Nanobody design against a VapC family toxin

The surface covered by this nanobody lay across two helices and a neighbouring loop and strand of a type II toxin-antitoxin system VapC family toxin from Bacteroidota. Leucines and isoleucines formed a nonpolar patch there, bordered by glutamates, lysines and exposed backbone. Binding was never measured: every structure and outcome described here was computed.

Target sequence: MSGNKLLVDTNILIYFLKGESTVVEFLKDKEIFISFITELELLVFPTNNISEETLIKSLIANCRIIQYNEEIKKLTIEIRRNTKVKLPDSIVAATSIFLSIPLVSADKGFSRLKLGNTLIMDLG

Starting nanobody sequence: DVQLQASGGGSVQAGGSLRLSCVASQNILKDYVVGWYRQVPGSQRERVALILYGLIFYAGSVEGRFTISRDNAKNSIYLQMNNLKPEDSAVYYCRAFSGGDYWGQGTQVTVSS

In silico complex, binder last:
């Protein structure tokens, strides 16, 4: 059982960077995986200064980035064809299934989908 | 809470067949990622087969010999194992990986030469 391994979406990592205590404590001492989509979303996230850019790059460097591969491709296609989930989120869900580890998200849409093992954080 | 009960293991000669069954305690199969895993002592569990909607994957080592299926009316998942080889000997576990991470208790498969 992979109790210390988590796939994390972009919004959770933004909460982490802002110091949201629930997220910071939850991710502490975990092995954090992200999709290549999440990496891209973080790198294009608007920042106001070099310190914020440095924090984002440092955060990415401490994550394990999962690239697109043939299994993730097939999973993504099947999810997209059988649900209303948009393509980027389908890739994230497919990556969680491929790794067989929980996806941590603040988006209740992932929970209602009931695909994979999604841990929903109520941050608001 | 979802409970999974695996059965159907046993001892067979190489070239033989077995059919494993896994019954879920509630109706979980329609939108669930379900599959079979196996574990040889001293090793990590490896994925043997997976179903998600109409998509089925097999590990390369079992492709063409094993067939995963499900019966939603019986809340059951099956693994038909044909042309068994000694290297298929392991404890086989069913898993449901949706809305949580649920494992069956395992069923031993032993294939002798």
């Amino acid at each position: 059982m992979s109790g210390n391994k988590l796939l994390v979406d972009t919004n959770i990592l933004i909460y982490f960077l802002k110091g949201e205590s629930t997220v910071v404590e939850f991710l502490k001492d975990k092995e954090i995986f992200i999709s290549f989509i999440t990496e891209l979303e973080l790198l294009v996230f608007p920042t106001n200064n070099i310190s914020e850019e440095t924090l984002i790059k440092s955060l990415i460097a401490n994550c394990r980035i999962i690239q697109y591969n043939e299994e993730i491709k097939k999973l993504t296609i099947e999810i997209r064809r059988n649900t209303k989930v948009k393509l980027p989120d389908s890739i994230v869900a497919a990556t969680s299934i491929f790794l067989s580890i929980p996806l941590v998200s603040a988006d209740k849409g992932f929970s209602r989908l009931k695909l994979g093992n999604t841990l929903i954080m109520d941050l608001g | 809470d979802v409970q999974l009960q695996a059965s159907g293991g046993g001892s067979v000669q190489a070239g033989g067949s077995l059919r494993l069954s896994c019954v879920a305690s509630q109706n979980i199969l329609k939108d669930y990622v379900v599959g079979w895993y196996r574990q040889v002592p001293g090793s990590q569990r490896e994925r043997v087969a997976l179903i998600l909607y109409g998509l089925i994957f097999y590990a390369g080592s079992v492709e063409g010999r094993f067939t995963i299926s499900r019966d939603n009316a019986k809340n059951s998942i099956y693994l038909q194992m044909n042309n068994l080889k000694p290297e298929d000997s392991a404890v086989y576990y069913c898993r449901a990986f949706s809305g949580g991470d649920y494992w069956g208790q395992g069923t031993q498969v032993t294939v002798s030469s």

Residues are numbered sequentially along each chain, not by an antibody scheme. At the start, the binder's CDR2 loop lay along the target helix bearing Glu71, Leu75 and Glu78, while CDR3 reached target Ile97, Ser100 and Gly116. From the binder's framework, Arg47 formed a salt bridge with target Glu71. Each variant was made from the best design so far, called the parent.

1. In a word, the prediction for p.Gly100Leu was worse. Binder Gly100, in CDR3, had only grazed target Gly116 and Asn117, and with leucine there the nanobody could not be placed reliably. The loop may need glycine's small size or flexibility. The parent was kept.

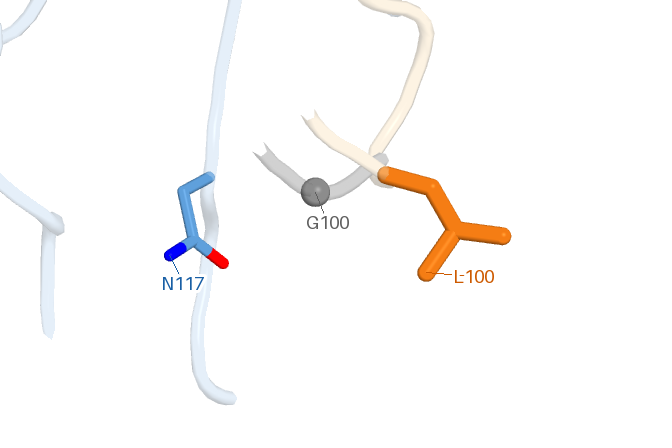
The p.Gly100Leu edit beside target Asn117, with the old residue in gray, the new in orange and the target in blue. Only one of the repeated predictions is pictured each time, with dashes for its possible hydrogen bonds; the text goes by what most predictions agree on, which may be fewer bonds.

2. The p.Phe57Tyr + p.Ser98Leu + p.Gly100Arg variant was expected to bind less tightly than the parent. Binder Phe57, in CDR2, had rested against target Glu71, Lys74 and Leu75, while the two small CDR3 residues skimmed the target from Lys114 to Asn117. Larger side chains might have crowded that stretch, but no dependable complex emerged to show it.

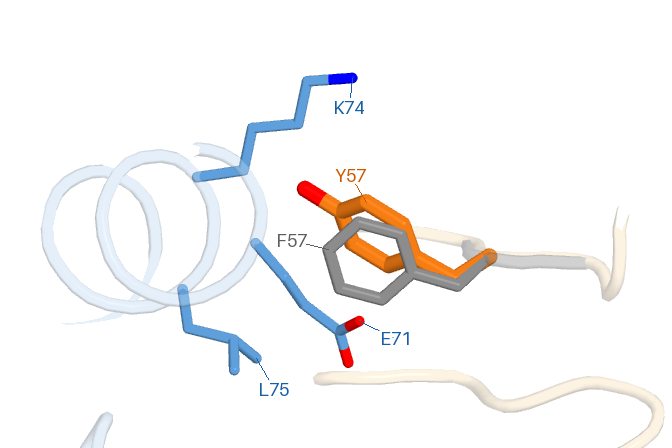
The p.Phe57Tyr edit, overlaid on the parent's pose, with target Glu71, Lys74 and Leu75.

3. With p.Asp31Glu + p.Tyr53His + p.Phe97Leu, predicted binding deteriorated. Binder Asp31, in CDR1, had made little contact, but Tyr53 had leaned on target Glu78, Asn82 and Leu115, and binder Phe97 had covered target Ile97, Ser100, Ile101, Gly116 and Asn117. Shrinking both aromatic residues may have cost packing, although the new arrangement was uncertain.

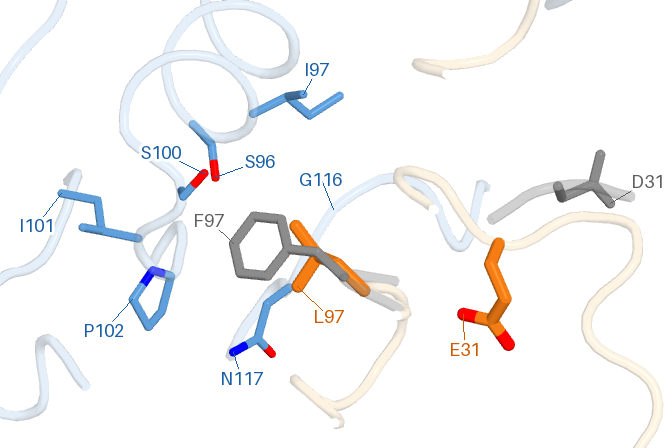
The p.Phe97Leu + p.Asp31Glu edits on the parent's pose, with target residues including Ile97, Ile101 and Asn117.

4. Under p.Gly54Pro, the modelled interaction was disfavoured. The backbone of binder Gly54, in CDR2, had hydrogen-bonded to target Glu78. Proline lacks an amide hydrogen and restricts backbone shape, either of which could explain why this variant found no convincing position. The starting design remained the parent.

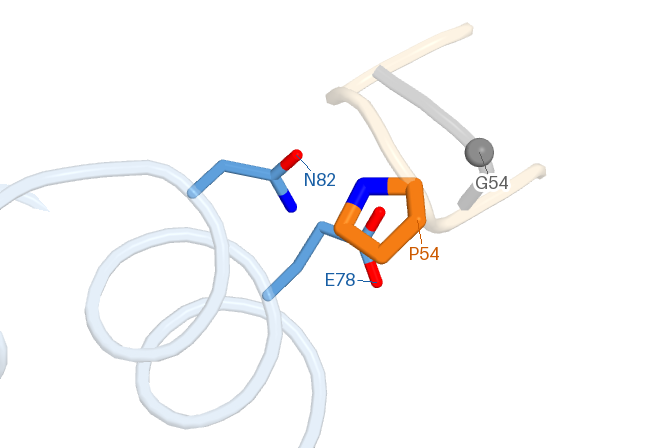
The p.Gly54Pro edit on the parent's pose, near target Glu78 and Asn82.

5. The one-word forecast for p.Leu50Phe + p.Phe57Val + p.Phe97Gln was better. In CDR2, binder Leu50 had scarcely reached target Ile97, whereas phenylalanine lay against both it and target Leu75. Binder Val57 made no lasting contact, and Gln97 retained only target Gly116. Binder Arg47 exchanged its salt bridge for hydrogen bonds to the target backbone at Ile97 and Phe98, and binder Leu52 reached target Leu115. Fuller coverage of the nonpolar patch may have outweighed the losses, though no single edit could be credited. All three were carried forward.

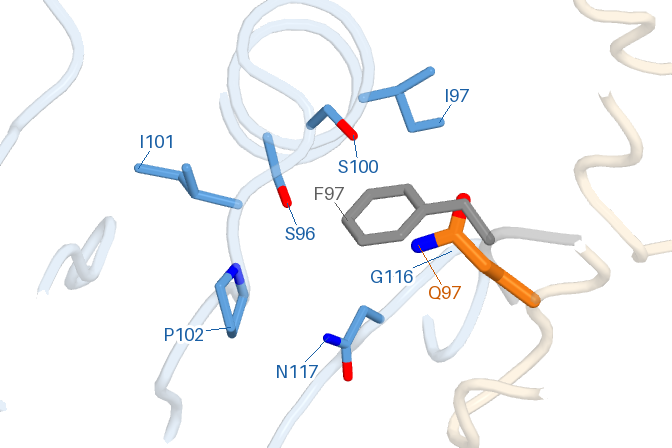
The p.Phe97Gln edit among target residues including Ile97, Ser100, Gly116 and Asn117.

6. The p.Asp31Ser + p.Tyr32Arg + p.Gly99Tyr variant was predicted to bind far less tightly than the parent. The two CDR1 residues had made little or no contact, but binder Gly99 had formed a backbone-to-backbone hydrogen bond with target Gly116. Such a close approach may leave no room for a ring, though without a trustworthy structure the CDR1 edits could not be ruled out.

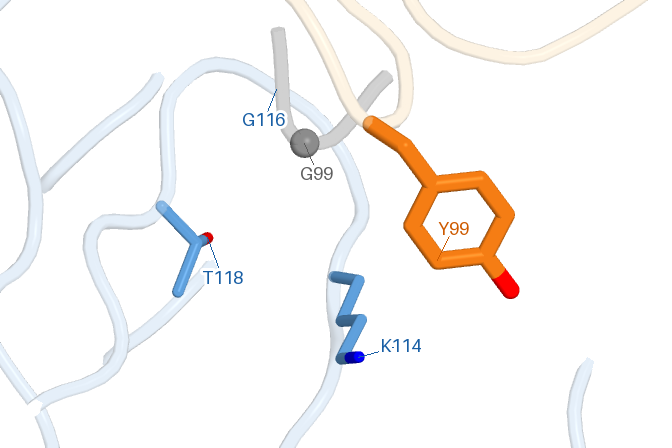
The p.Gly99Tyr edit on the parent's pose, with target Lys114, Gly116 and Thr118.

7. With p.Gly54Ala + p.Gln97Tyr + p.Gly99Asp, computed binding weakened. Both binder glycines had made backbone hydrogen bonds, to target Glu78 and Gly116 respectively, and binder Gln97 had also touched the latter. The variant's placement was unresolved. This second setback involving binder Gly99 suggested, without proving, that glycine suited that position.

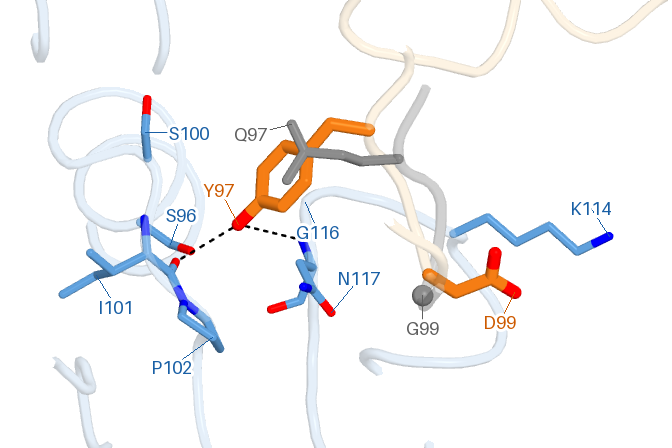
The p.Gln97Tyr + p.Gly99Asp edits with target residues including Ser100, Lys114, Gly116 and Asn117.

8. Under p.Asp31Glu + p.Leu52Phe + p.Gly54Asp, interaction with the target was predicted to be favoured. Binder Leu52 had contacted target Glu78, Ile79 and Leu115; phenylalanine kept these and added target Leu75 and Ile97. Binder Asp54 preserved the backbone bond to target Glu78 despite bringing two negative charges together, and binder Glu31 merely brushed target Lys114. Binder Arg47 regained its salt bridge and bonded to target Ser100, binder Phe50 shifted from target Ile97 to Glu71, and binder Tyr53 lost a contact with target Thr83. The ring spanning the nonpolar patch was a plausible source of the gain, but was not tested alone. This variant became the parent.

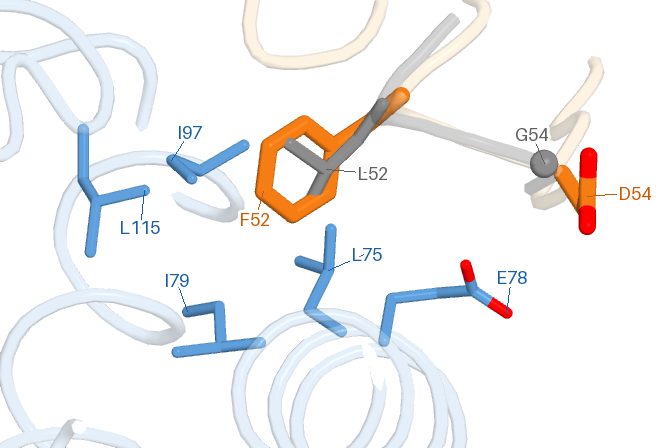
The p.Leu52Phe + p.Gly54Asp edits with target Leu75, Glu78, Ile79, Ile97 and Leu115.

9. Put briefly, the prediction for p.Tyr53Glu was far worse. Binder Tyr53 had lain against target Glu78 and Asn82, and its replacement left no well-defined complex. Glutamate removed a broad ring and added negative charge near both target Glu78 and binder Asp54, so lost packing and repulsion were both likely causes.

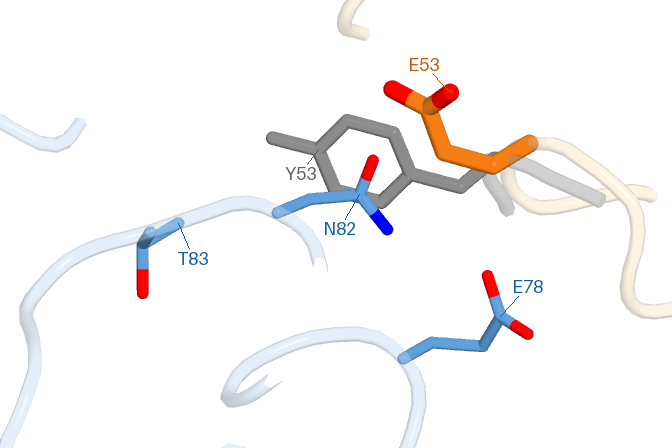
The p.Tyr53Glu edit on the parent's pose, beside target Glu78, Asn82 and Thr83.

10. The p.Gln97Met variant was expected to bind more tightly than the parent. Both side chains rested on target Gly116, so the immediate contacts explained little. Methionine, similar in length but less polar, may be easier to bury there. Elsewhere, the backbone of binder Gly99 gained a hydrogen bond to target Thr118, while binder Arg47 lost those to target Ile97 and Ser100. The edit was retained.

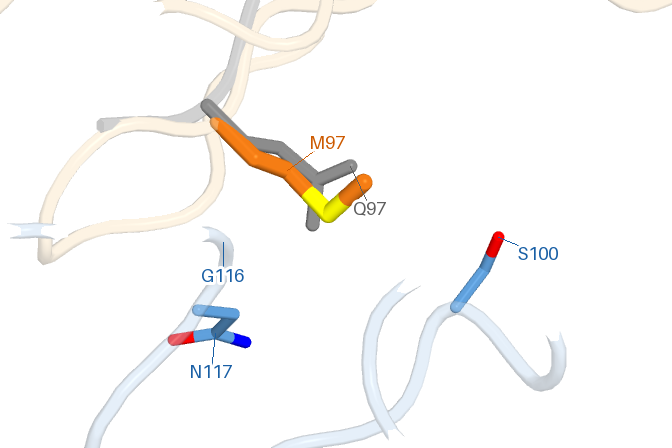
The p.Gln97Met edit with target Ser100, Gly116 and Asn117.

11. With p.Phe52Gly + p.Asp54Gly + p.Leu55Ala, predicted binding fell sharply. Binder Phe52 had spanned the nonpolar patch, and Leu55 had covered target Lys74, Leu75 and Glu78. No reliable fit was found. Since glycine at binder position 54 had made the backbone bond in earlier parents, stripping the two hydrophobic side chains seemed the likelier cause.

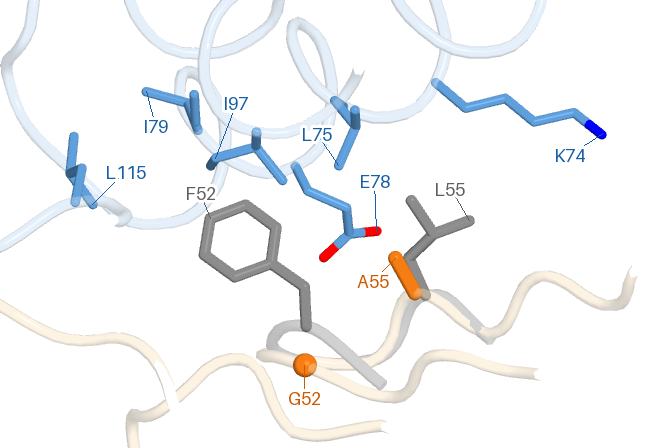
The p.Phe52Gly + p.Leu55Ala edits on the parent's pose, with target residues including Lys74, Leu75, Ile79 and Ile97.

12. Under p.Phe52Pro + p.Leu55Tyr + p.Arg95Ala, the modelled interaction was strongly disfavoured. The edits removed the binder's central ring, enlarged the leucine lying along the target helix, and deleted the CDR3 side chain that had hydrogen-bonded to the backbone of target Ser100. Any of these could have mattered, and the resulting geometry was too uncertain to separate them.

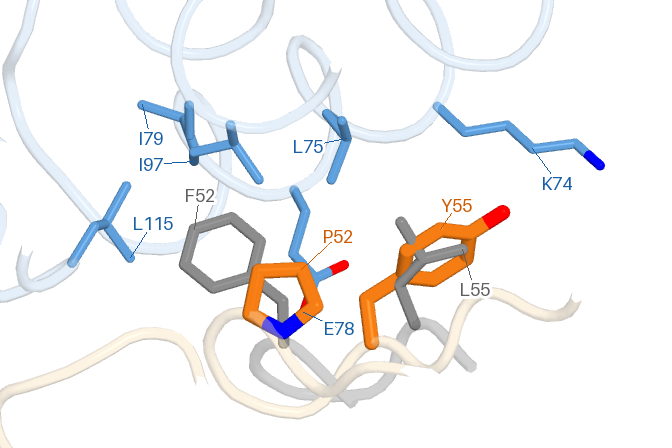
The p.Phe52Pro + p.Leu55Tyr edits with target residues including Lys74, Leu75, Glu78 and Ile79.

13. In short, the forecast for p.Leu55Tyr + p.Arg95Gly + p.Gly100Glu was much worse. Binder Phe52 remained this time, yet the nanobody again had no clear placement. The changes at binder Leu55 and Arg95 echoed the previous variant, hinting that helix packing or the bond to target Ser100 mattered. However, replacing binder Gly100 had also been unfavourable on its own.

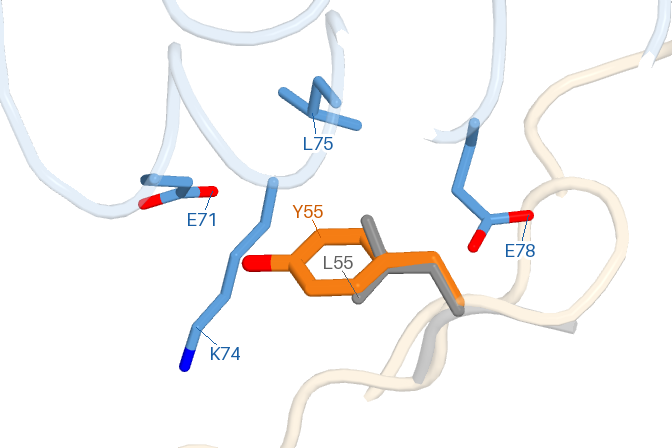
The p.Leu55Tyr edit with target Glu71, Lys74, Leu75 and Glu78.

14. The p.Phe50Tyr variant was predicted to hold the target more tightly than the parent did. The ring stayed against target Glu71 and Leu75, and its new hydroxyl hydrogen-bonded to that glutamate. Binder Arg47 gained hydrogen bonds to target Ser100 and the backbone of target Ile97 and Phe98, although binder Gly99 lost its bond to target Thr118. Tyrosine probably suited this boundary between nonpolar and charged surface, and it was carried forward.

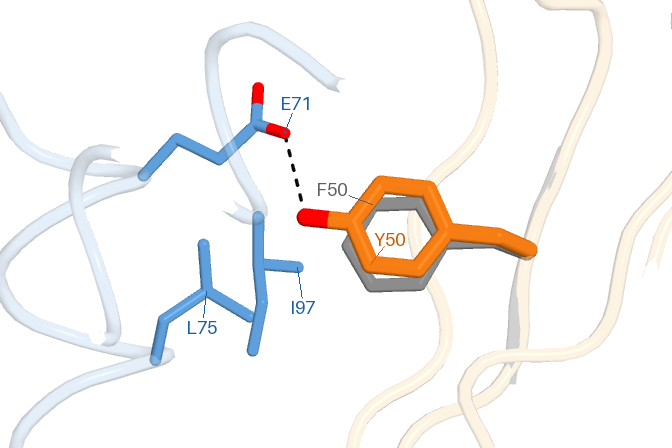
The p.Phe50Tyr edit with target Glu71, Leu75 and Ile97.

15. With p.Phe52Glu, computed binding deteriorated greatly. Binder Phe52 had sat among target Leu75, Ile79, Ile97 and Leu115, alongside Glu78, and no credible complex was obtained without it. A carboxylate there would presumably have to shed water among nonpolar groups while facing a like charge.

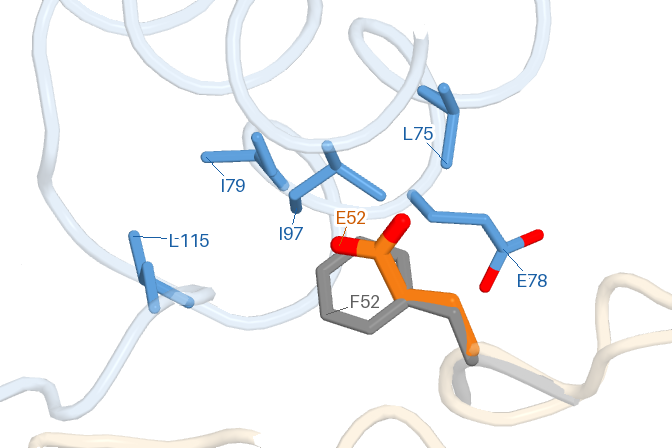
The p.Phe52Glu edit on the parent's pose, with target Leu75, Glu78, Ile79, Ile97 and Leu115.

16. Under p.Asp101Tyr, interaction was expected to be disfavoured. Binder Asp101, in CDR3, had pressed against target Asn117, whereas tyrosine only skimmed it and target Pro102. Binder Arg47 and Arg95 lost their hydrogen bonds to target Ser100, and binder Met97 left target Gly116. New packing by binder Glu31, Tyr50 and Val57 apparently did not compensate, and the parent was kept.

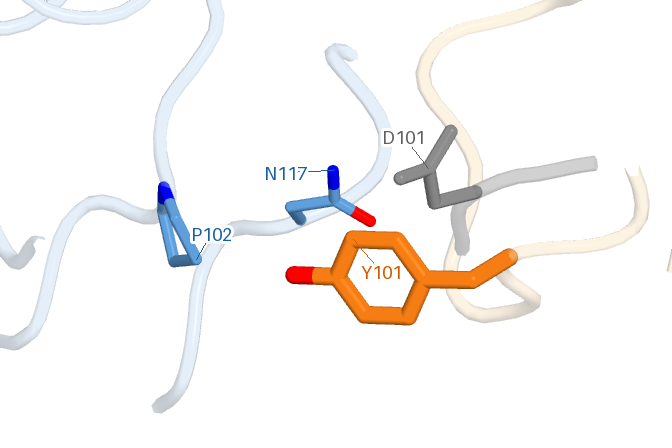
The p.Asp101Tyr edit near target Pro102 and Asn117, with the parent overlaid on the variant's pose.

17. In a word, the prediction for p.Asp54Ser was neutral. Serine kept the backbone bond to target Glu78, removed the like-charge pairing and added a side-chain hydrogen bond to the same residue. These contacts looked more favourable and did not explain the unchanged outcome. The edit was not adopted.

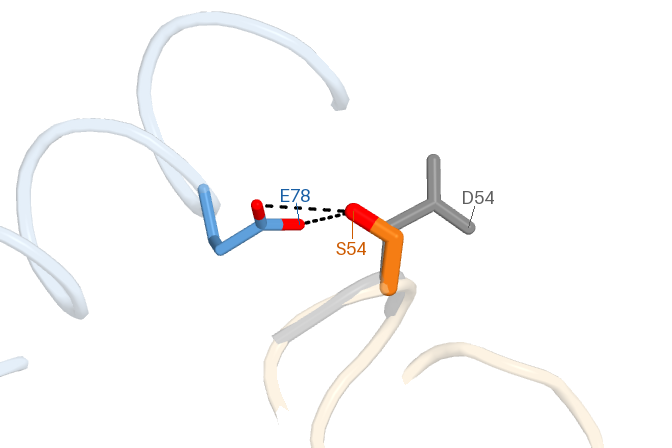
The p.Asp54Ser edit beside target Glu78.

The best design overall was variant 14, predicted to be far better than the start. It carried p.Asp31Glu + p.Leu50Tyr + p.Leu52Phe + p.Gly54Asp + p.Phe57Val + p.Phe97Met, and its interface was modelled with confidence.

Final nanobody sequence: DVQLQASGGGSVQAGGSLRLSCVASQNILKEYVVGWYRQVPGSQRERVAYIFYDLIVYAGSVEGRFTISRDNAKNSIYLQMNNLKPEDSAVYYCRAMSGGDYWGQGTQVTVSS

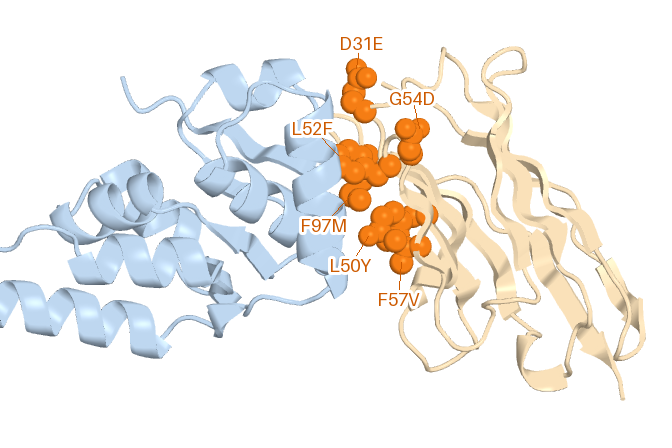
The whole final complex, with the target in pale blue, the binder in pale orange and side chains that differ from the start as orange spheres.

Against this target, the predictions favoured a CDR2 rich in rings and nonpolar side chains. Binder Phe52 covered the patch of target Leu75, Ile79, Ile97 and Leu115, binder Tyr50 offered a hydroxyl to target Glu71, and binder Tyr53 and Leu55 lay along the helix. Binder position 54 bonded to target Glu78 through its backbone, with aspartate and serine serving about equally.

Around that core, the predictions favoured methionine over glutamine at binder position 97, and keeping binder Gly99, Gly100 and Asp101 beside the target's loop and strand. Binder Tyr37, Arg47 and Arg95 supplied hydrogen bonds around target Ser100, though none was tested alone. The clearest things to avoid in the binder were glutamate at 52 or 53, proline at 54, leucine at 100 and tyrosine at 101. Combined edits also argued, less directly, against shrinking binder Phe52 or Arg95 and against replacing Leu55 or Gly99.